The target was a bacterial glutaredoxin family protein: MPEVTVYTTSTCPWCSKLKSFLKEEGISFTEVNVGEDPEAARRMVKLTGQRSVPVTTIDEQIIIGYDPDGIRAALADVEAGES

The starting nanobody, numbered sequentially along its chain, was: QVQLVESGGGLVQAGGSLRLSCAASGRTDSIFSMGWFRQAQGKEREFVATIVFIDDAPYYTNSVKGRFTISRDDATNTVYLQMNSLKPEDTAIYYCAANLKGRTIRIRREETYDYWGQGTQVTVSS

All structures and binding changes described here were computed, and none was confirmed by measurement.

The T104L/I105W mutant looked, in prediction, like a step backward from the starting design. Both substitutions added hydrophobic bulk to CDR3. Neither design had a reliable pose, so contacts could not explain the decline.

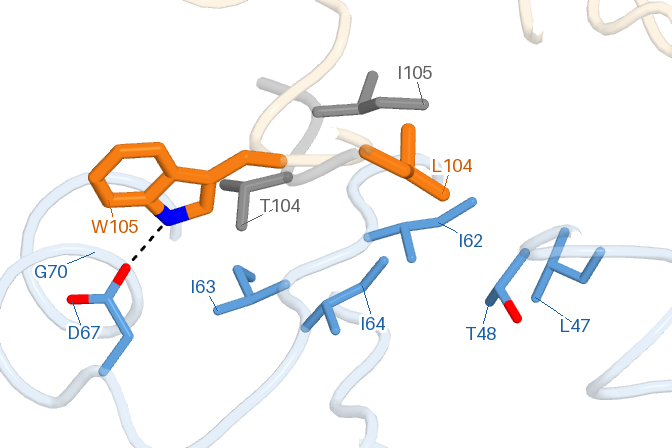
T104L/I105W near target Thr48 and Ile62 to Ile64, with old side chains gray, new ones orange and target residues blue. Dashes in these pictures mark polar contacts in a single prediction; the text counts only contacts that most of the models share.

The predicted effect of K101Q/I105Y on binding was negative. CDR3 lost a positive charge and exchanged a branched aliphatic side chain for a phenol. Placement remained uncertain, and the starting design remained the incumbent.

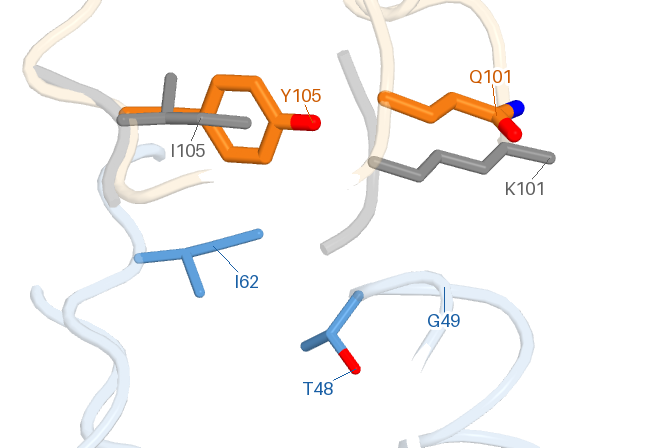
K101Q/I105Y with target Thr48, Gly49 and Ile62.

Introducing N99Q/D114N into CDR3 raised the predicted affinity, and this mutant became the incumbent. A well-defined complex emerged, although neither Gln99 nor Asn114 consistently touched the target. The longer amide or the loss of a negative charge may have acted indirectly, through the loop's conformation.

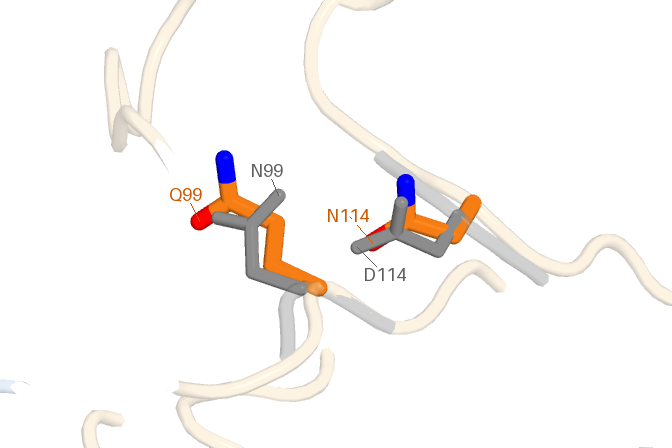
N99Q/D114N, with no target residue close enough to be drawn.

Predicted affinity following R106A/R109H turned out far lower. Both CDR3 arginines had formed salt bridges with Asp77 on a target helix, and Arg106 also lay against that helix's Ala73. The mutant had no dependable pose, plausibly because neither alanine nor a mostly neutral histidine could pair as well with the carboxylate.

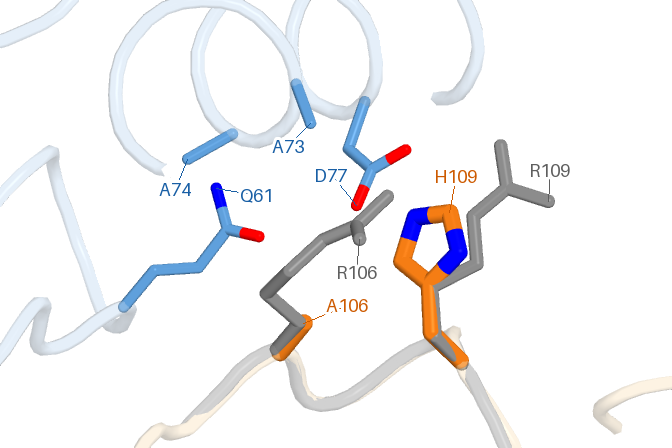
R106A/R109H, overlaid on the incumbent's pose, with target Gln61, Ala73, Ala74 and Asp77.

The K101T/T104Q mutant looked like a long step backward in the model, and its placement became uncertain. In CDR3, Lys101 had only grazed target Thr48 and Gly49, whereas Thr104 rested on target Ile63 and hydrogen-bonded to the backbone of Ile64. Glutamine could also form hydrogen bonds, but perhaps not at threonine's short range.

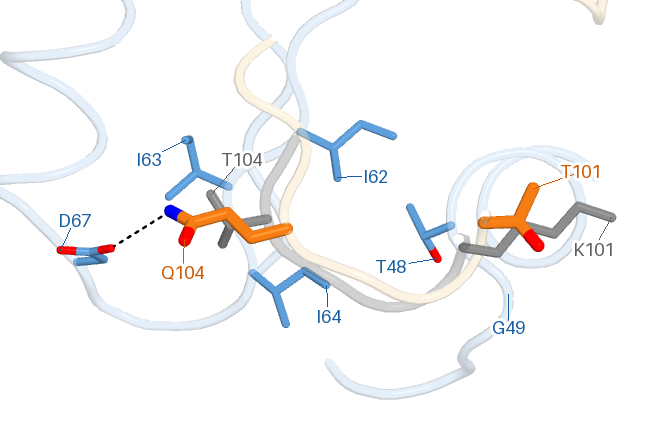
K101T/T104Q with target Thr48, Gly49, Ile63 and Ile64.

The computed effect of G102T/R103Q was strongly negative, with no clear pose surviving. The binder's Gly102 had made a main-chain hydrogen bond with target Thr48, while Arg103 merely brushed target Thr48, Ile62 and Ile64. Glycine permits close approaches and unusual backbone angles, which a branched threonine may have prevented.

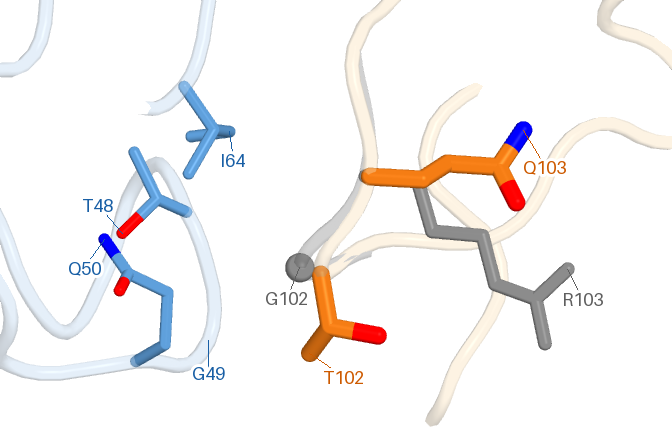
G102T/R103Q with target Thr48, Gly49, Gln50 and Ile64.

Introducing R108T/R109H sharply lowered the predicted affinity and left the complex ill defined. The binder's Arg108 had been in marginal contact with target Glu60, and Arg109 had paired with target Asp77. Removing positive charge beside these acidic residues was a likely cause.

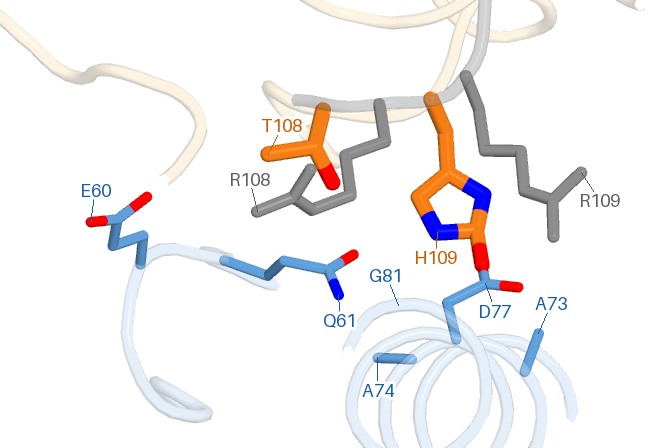
R108T/R109H with target Glu60, Gln61 and Asp77.

Modelled affinity following K101R/G102I was much lower. Arginine preserved the charge of the lightly engaged Lys101, but isoleucine put a bulky branch where Gly102 had bonded to the backbone of target Thr48. No convincing pose remained, again suggesting little tolerance for a side chain at binder position 102.

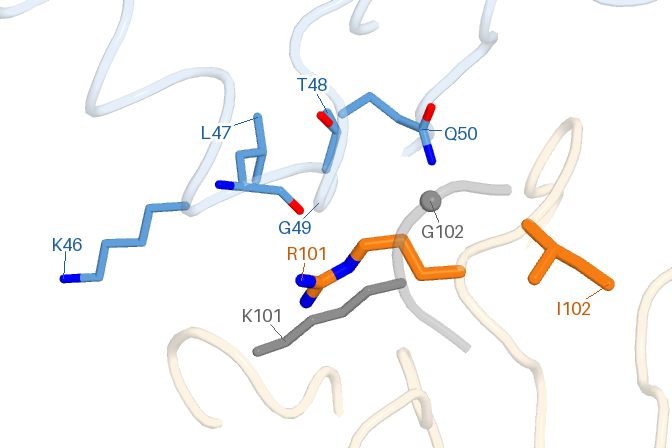
K101R/G102I with target Lys46, Leu47, Thr48, Gly49 and Gln50.

The S33A/K101Y mutant was predicted to be a step backward. Ser33 in CDR1 had made no lasting target contact, and Lys101 only skimmed target Thr48 and Gly49. Such slight contacts did not explain why losing a hydroxyl and trading a charge for an aromatic ring unsettled the pose.

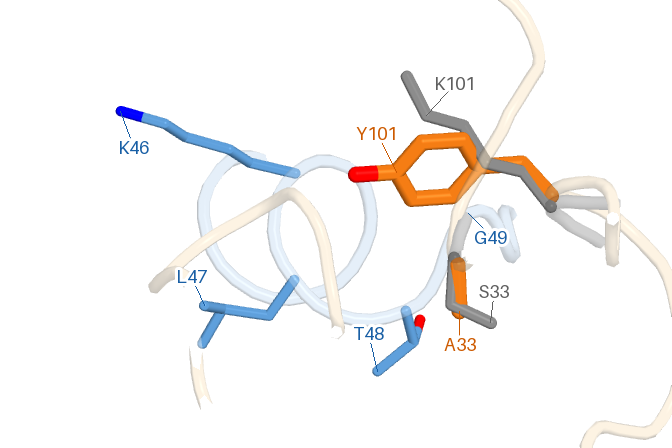
S33A/K101Y with target Lys46, Leu47, Thr48 and Gly49.

The predicted effect of I105L/R108G was markedly negative, and the binder's position became unclear. Its Ile105 had lain against Ile62 on a target strand, the two backbones joined by hydrogen bonding. Leucine favors an extended backbone less than isoleucine does, while glycine at 108 removed a charge near target Glu60 and may have loosened the loop.

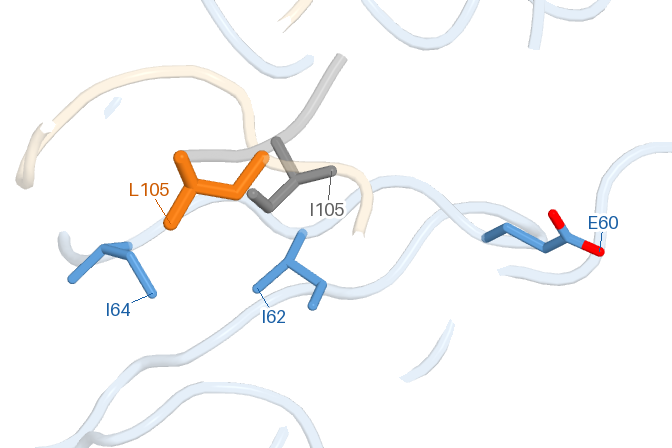
I105L with target Glu60, Ile62 and Ile64.

Introducing Y59F/R106V greatly lowered the computed affinity and left no trustworthy pose. Tyr59 in CDR2 had leaned on target Glu60, and phenylalanine kept its ring without the hydroxyl. Valine at 106 might have suited target Ala73, but could not replace arginine's salt bridge to target Asp77.

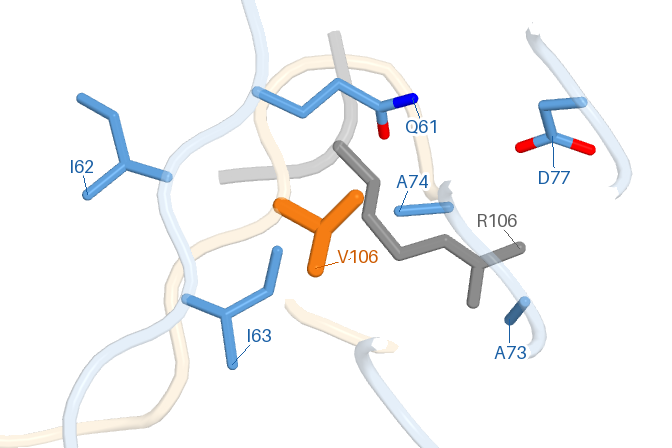
R106V with target Ala73, Ala74 and Asp77.

Predicted affinity following F32L/R109K fell steeply, and the interface lost definition. Phe32 in CDR1 had covered target Ile62, and Arg109 had engaged target Asp77. Both substitutions were conservative, suggesting that the ring's broad surface, the guanidinium geometry or both mattered beyond hydrophobicity and charge.

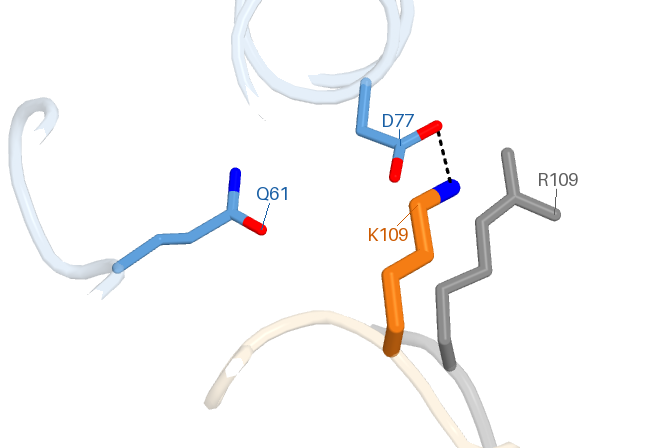
R109K with target Gln61 and Asp77.

The R103N/R106G mutant looked far poorer in prediction and could not be placed reliably. The binder's Arg103 had been peripheral, but glycine at 106 eliminated the side chain that met target Ala73 and Asp77. Like alanine and valine before it, glycine offered the acid no partner.

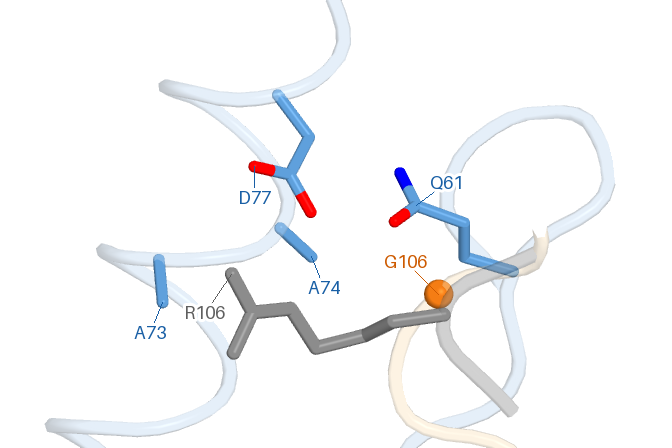
R106G, overlaid on the incumbent's pose, with target Gln61, Ala73, Ala74 and Asp77.

The modelled effect of F32R/G102S was strongly negative, leaving the pose unresolved. A charged side chain replaced the ring that had rested on hydrophobic target Ile62. Even a small serine might also have disturbed the backbone bond between binder position 102 and target Thr48.

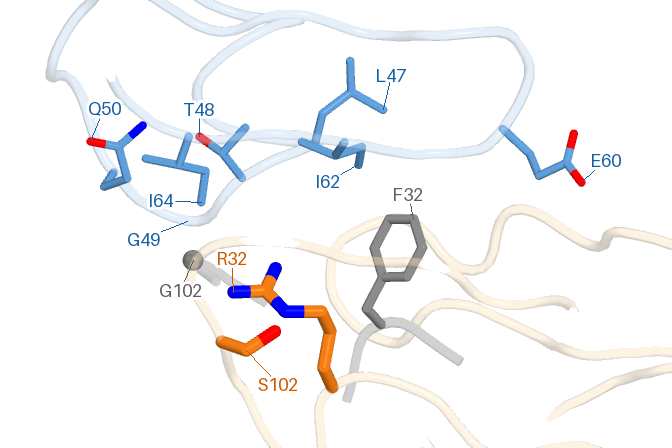
F32R/G102S with target Thr48, Gly49 and Ile62.

Introducing Y59D/I105R lowered the predicted affinity, and no firm placement was found. Aspartate brought a like charge to where the binder's Tyr59 had met target Glu60, and arginine replaced the hydrophobic contact of Ile105 with target Ile62. Either mismatch could have been responsible.

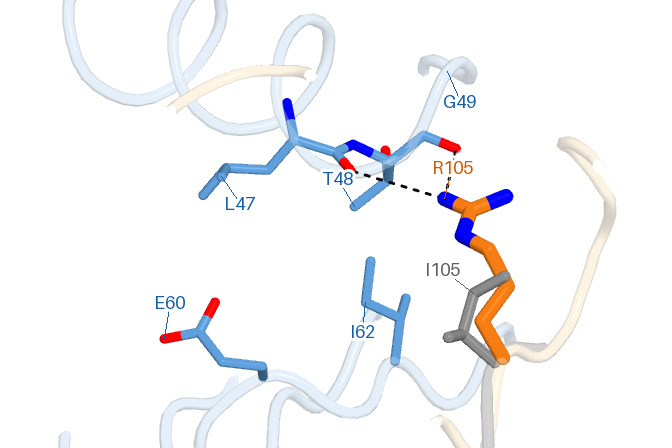
I105R with target Thr48, Glu60 and Ile62.

Computed affinity following K101R/I107L turned out far higher, and this mutant became the incumbent, retaining N99Q/D114N. Arg101 settled against target Gly49, which lysine had only grazed. Leu107 in CDR3 kept isoleucine's contact with target Glu60, extended it to Gln61, and hydrogen-bonded to Gln61 through its own backbone. In CDR2, Val52 now met target Glu60 and Tyr59 hydrogen-bonded to it, although Asp55 came unfavorably near the same acid. The gain could not be assigned to either substitution alone, but it suggested that isoleucine at 102 had been the liability in K101R/G102I.

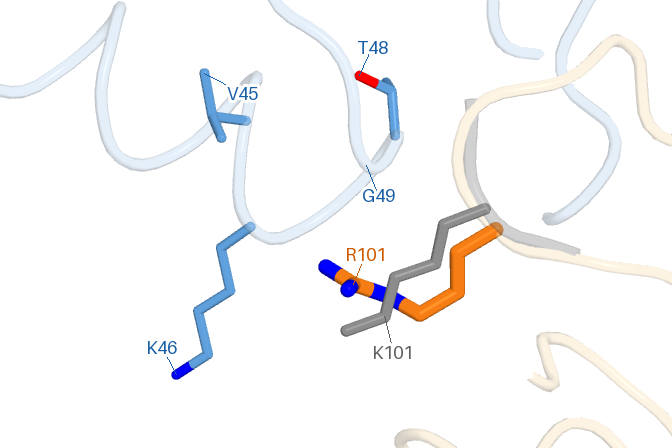
K101R with target Val45, Lys46, Thr48 and Gly49.

The Y59R/I105L mutant was predicted to be a large step backward and lacked a credible pose. Arginine might in principle have paired with target Glu60, but it replaced a tyrosine that supplied both packing and a hydrogen bond there. Leucine again took the place of Ile105 opposite target Ile62, and may have fitted the strand less well.

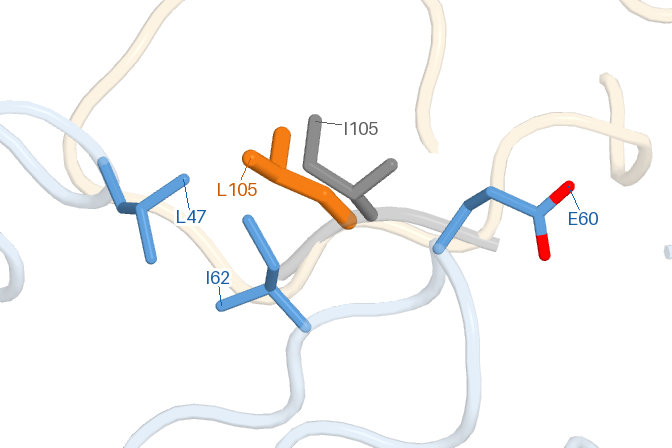
I105L with target Leu47, Glu60 and Ile62.

The predicted effect of R103T/T104Y was severely negative, and the pose became uncertain. The binder's Arg103 had only brushed target Ile62 and Ile64, whereas Thr104 sat against target Ile63 and bonded to the Ile64 backbone. Tyrosine, like glutamine earlier, was probably too long to reproduce that arrangement.

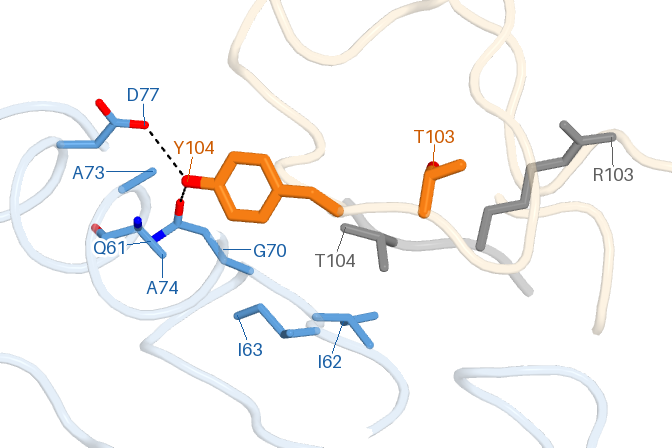
R103T/T104Y with target Ile62, Ile63, Gly70 and Ala73.

The best design carried N99Q/K101R/I107L/D114N, had a confidently modelled interface and was predicted to bind far better than the starting nanobody: QVQLVESGGGLVQAGGSLRLSCAASGRTDSIFSMGWFRQAQGKEREFVATIVFIDDAPYYTNSVKGRFTISRDDATNTVYLQMNSLKPEDTAIYYCAAQLRGRTIRLRREETYNYWGQGTQVTVSS

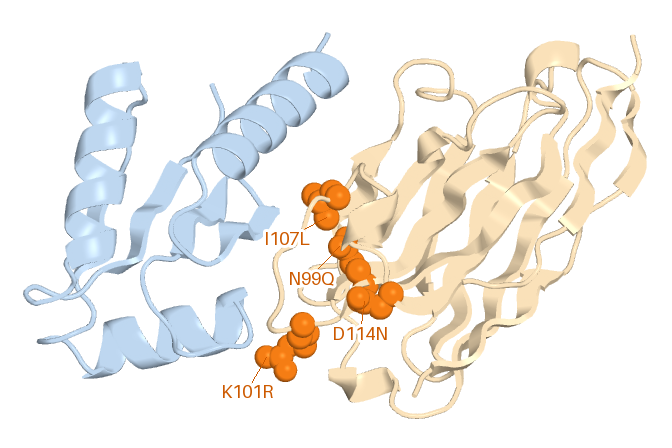
The final complex, with the target pale blue, the binder pale orange and side chains differing from the start as orange spheres.

The predictions favored a CDR3 laid along the target's strand from Gln61 to Ile64, with compact Thr104 and hydrophobic Ile105 and Leu107 combining packing with hydrogen bonds that involved the main chain. Phe32 added aromatic cover for target Ile62. Beside the strand, the preferred arrangement was glycine at 102 against target Thr48 and arginine at 101 against target Gly49.

The target's acidic residues were best met by tyrosine at 59 for Glu60 and arginines at 106 and 109 for Asp77. In the final model, Arg106 held the salt bridge and lay across target Ala73 and Ala74, while Arg109 contributed packing. Framework Asn62 and Lys65 added hydrogen bonds to the backbone of target Ala80 and Gly81. Away from the interface, Gln99 and Asn114 were favored as a pair.

The predictions argued against adding a side chain at 102, enlarging 104, replacing Ile105, removing the rings at 32 and 59, or giving up the arginines facing target Asp77. Because every mutant carried paired substitutions, these preferences remained inferences about each position.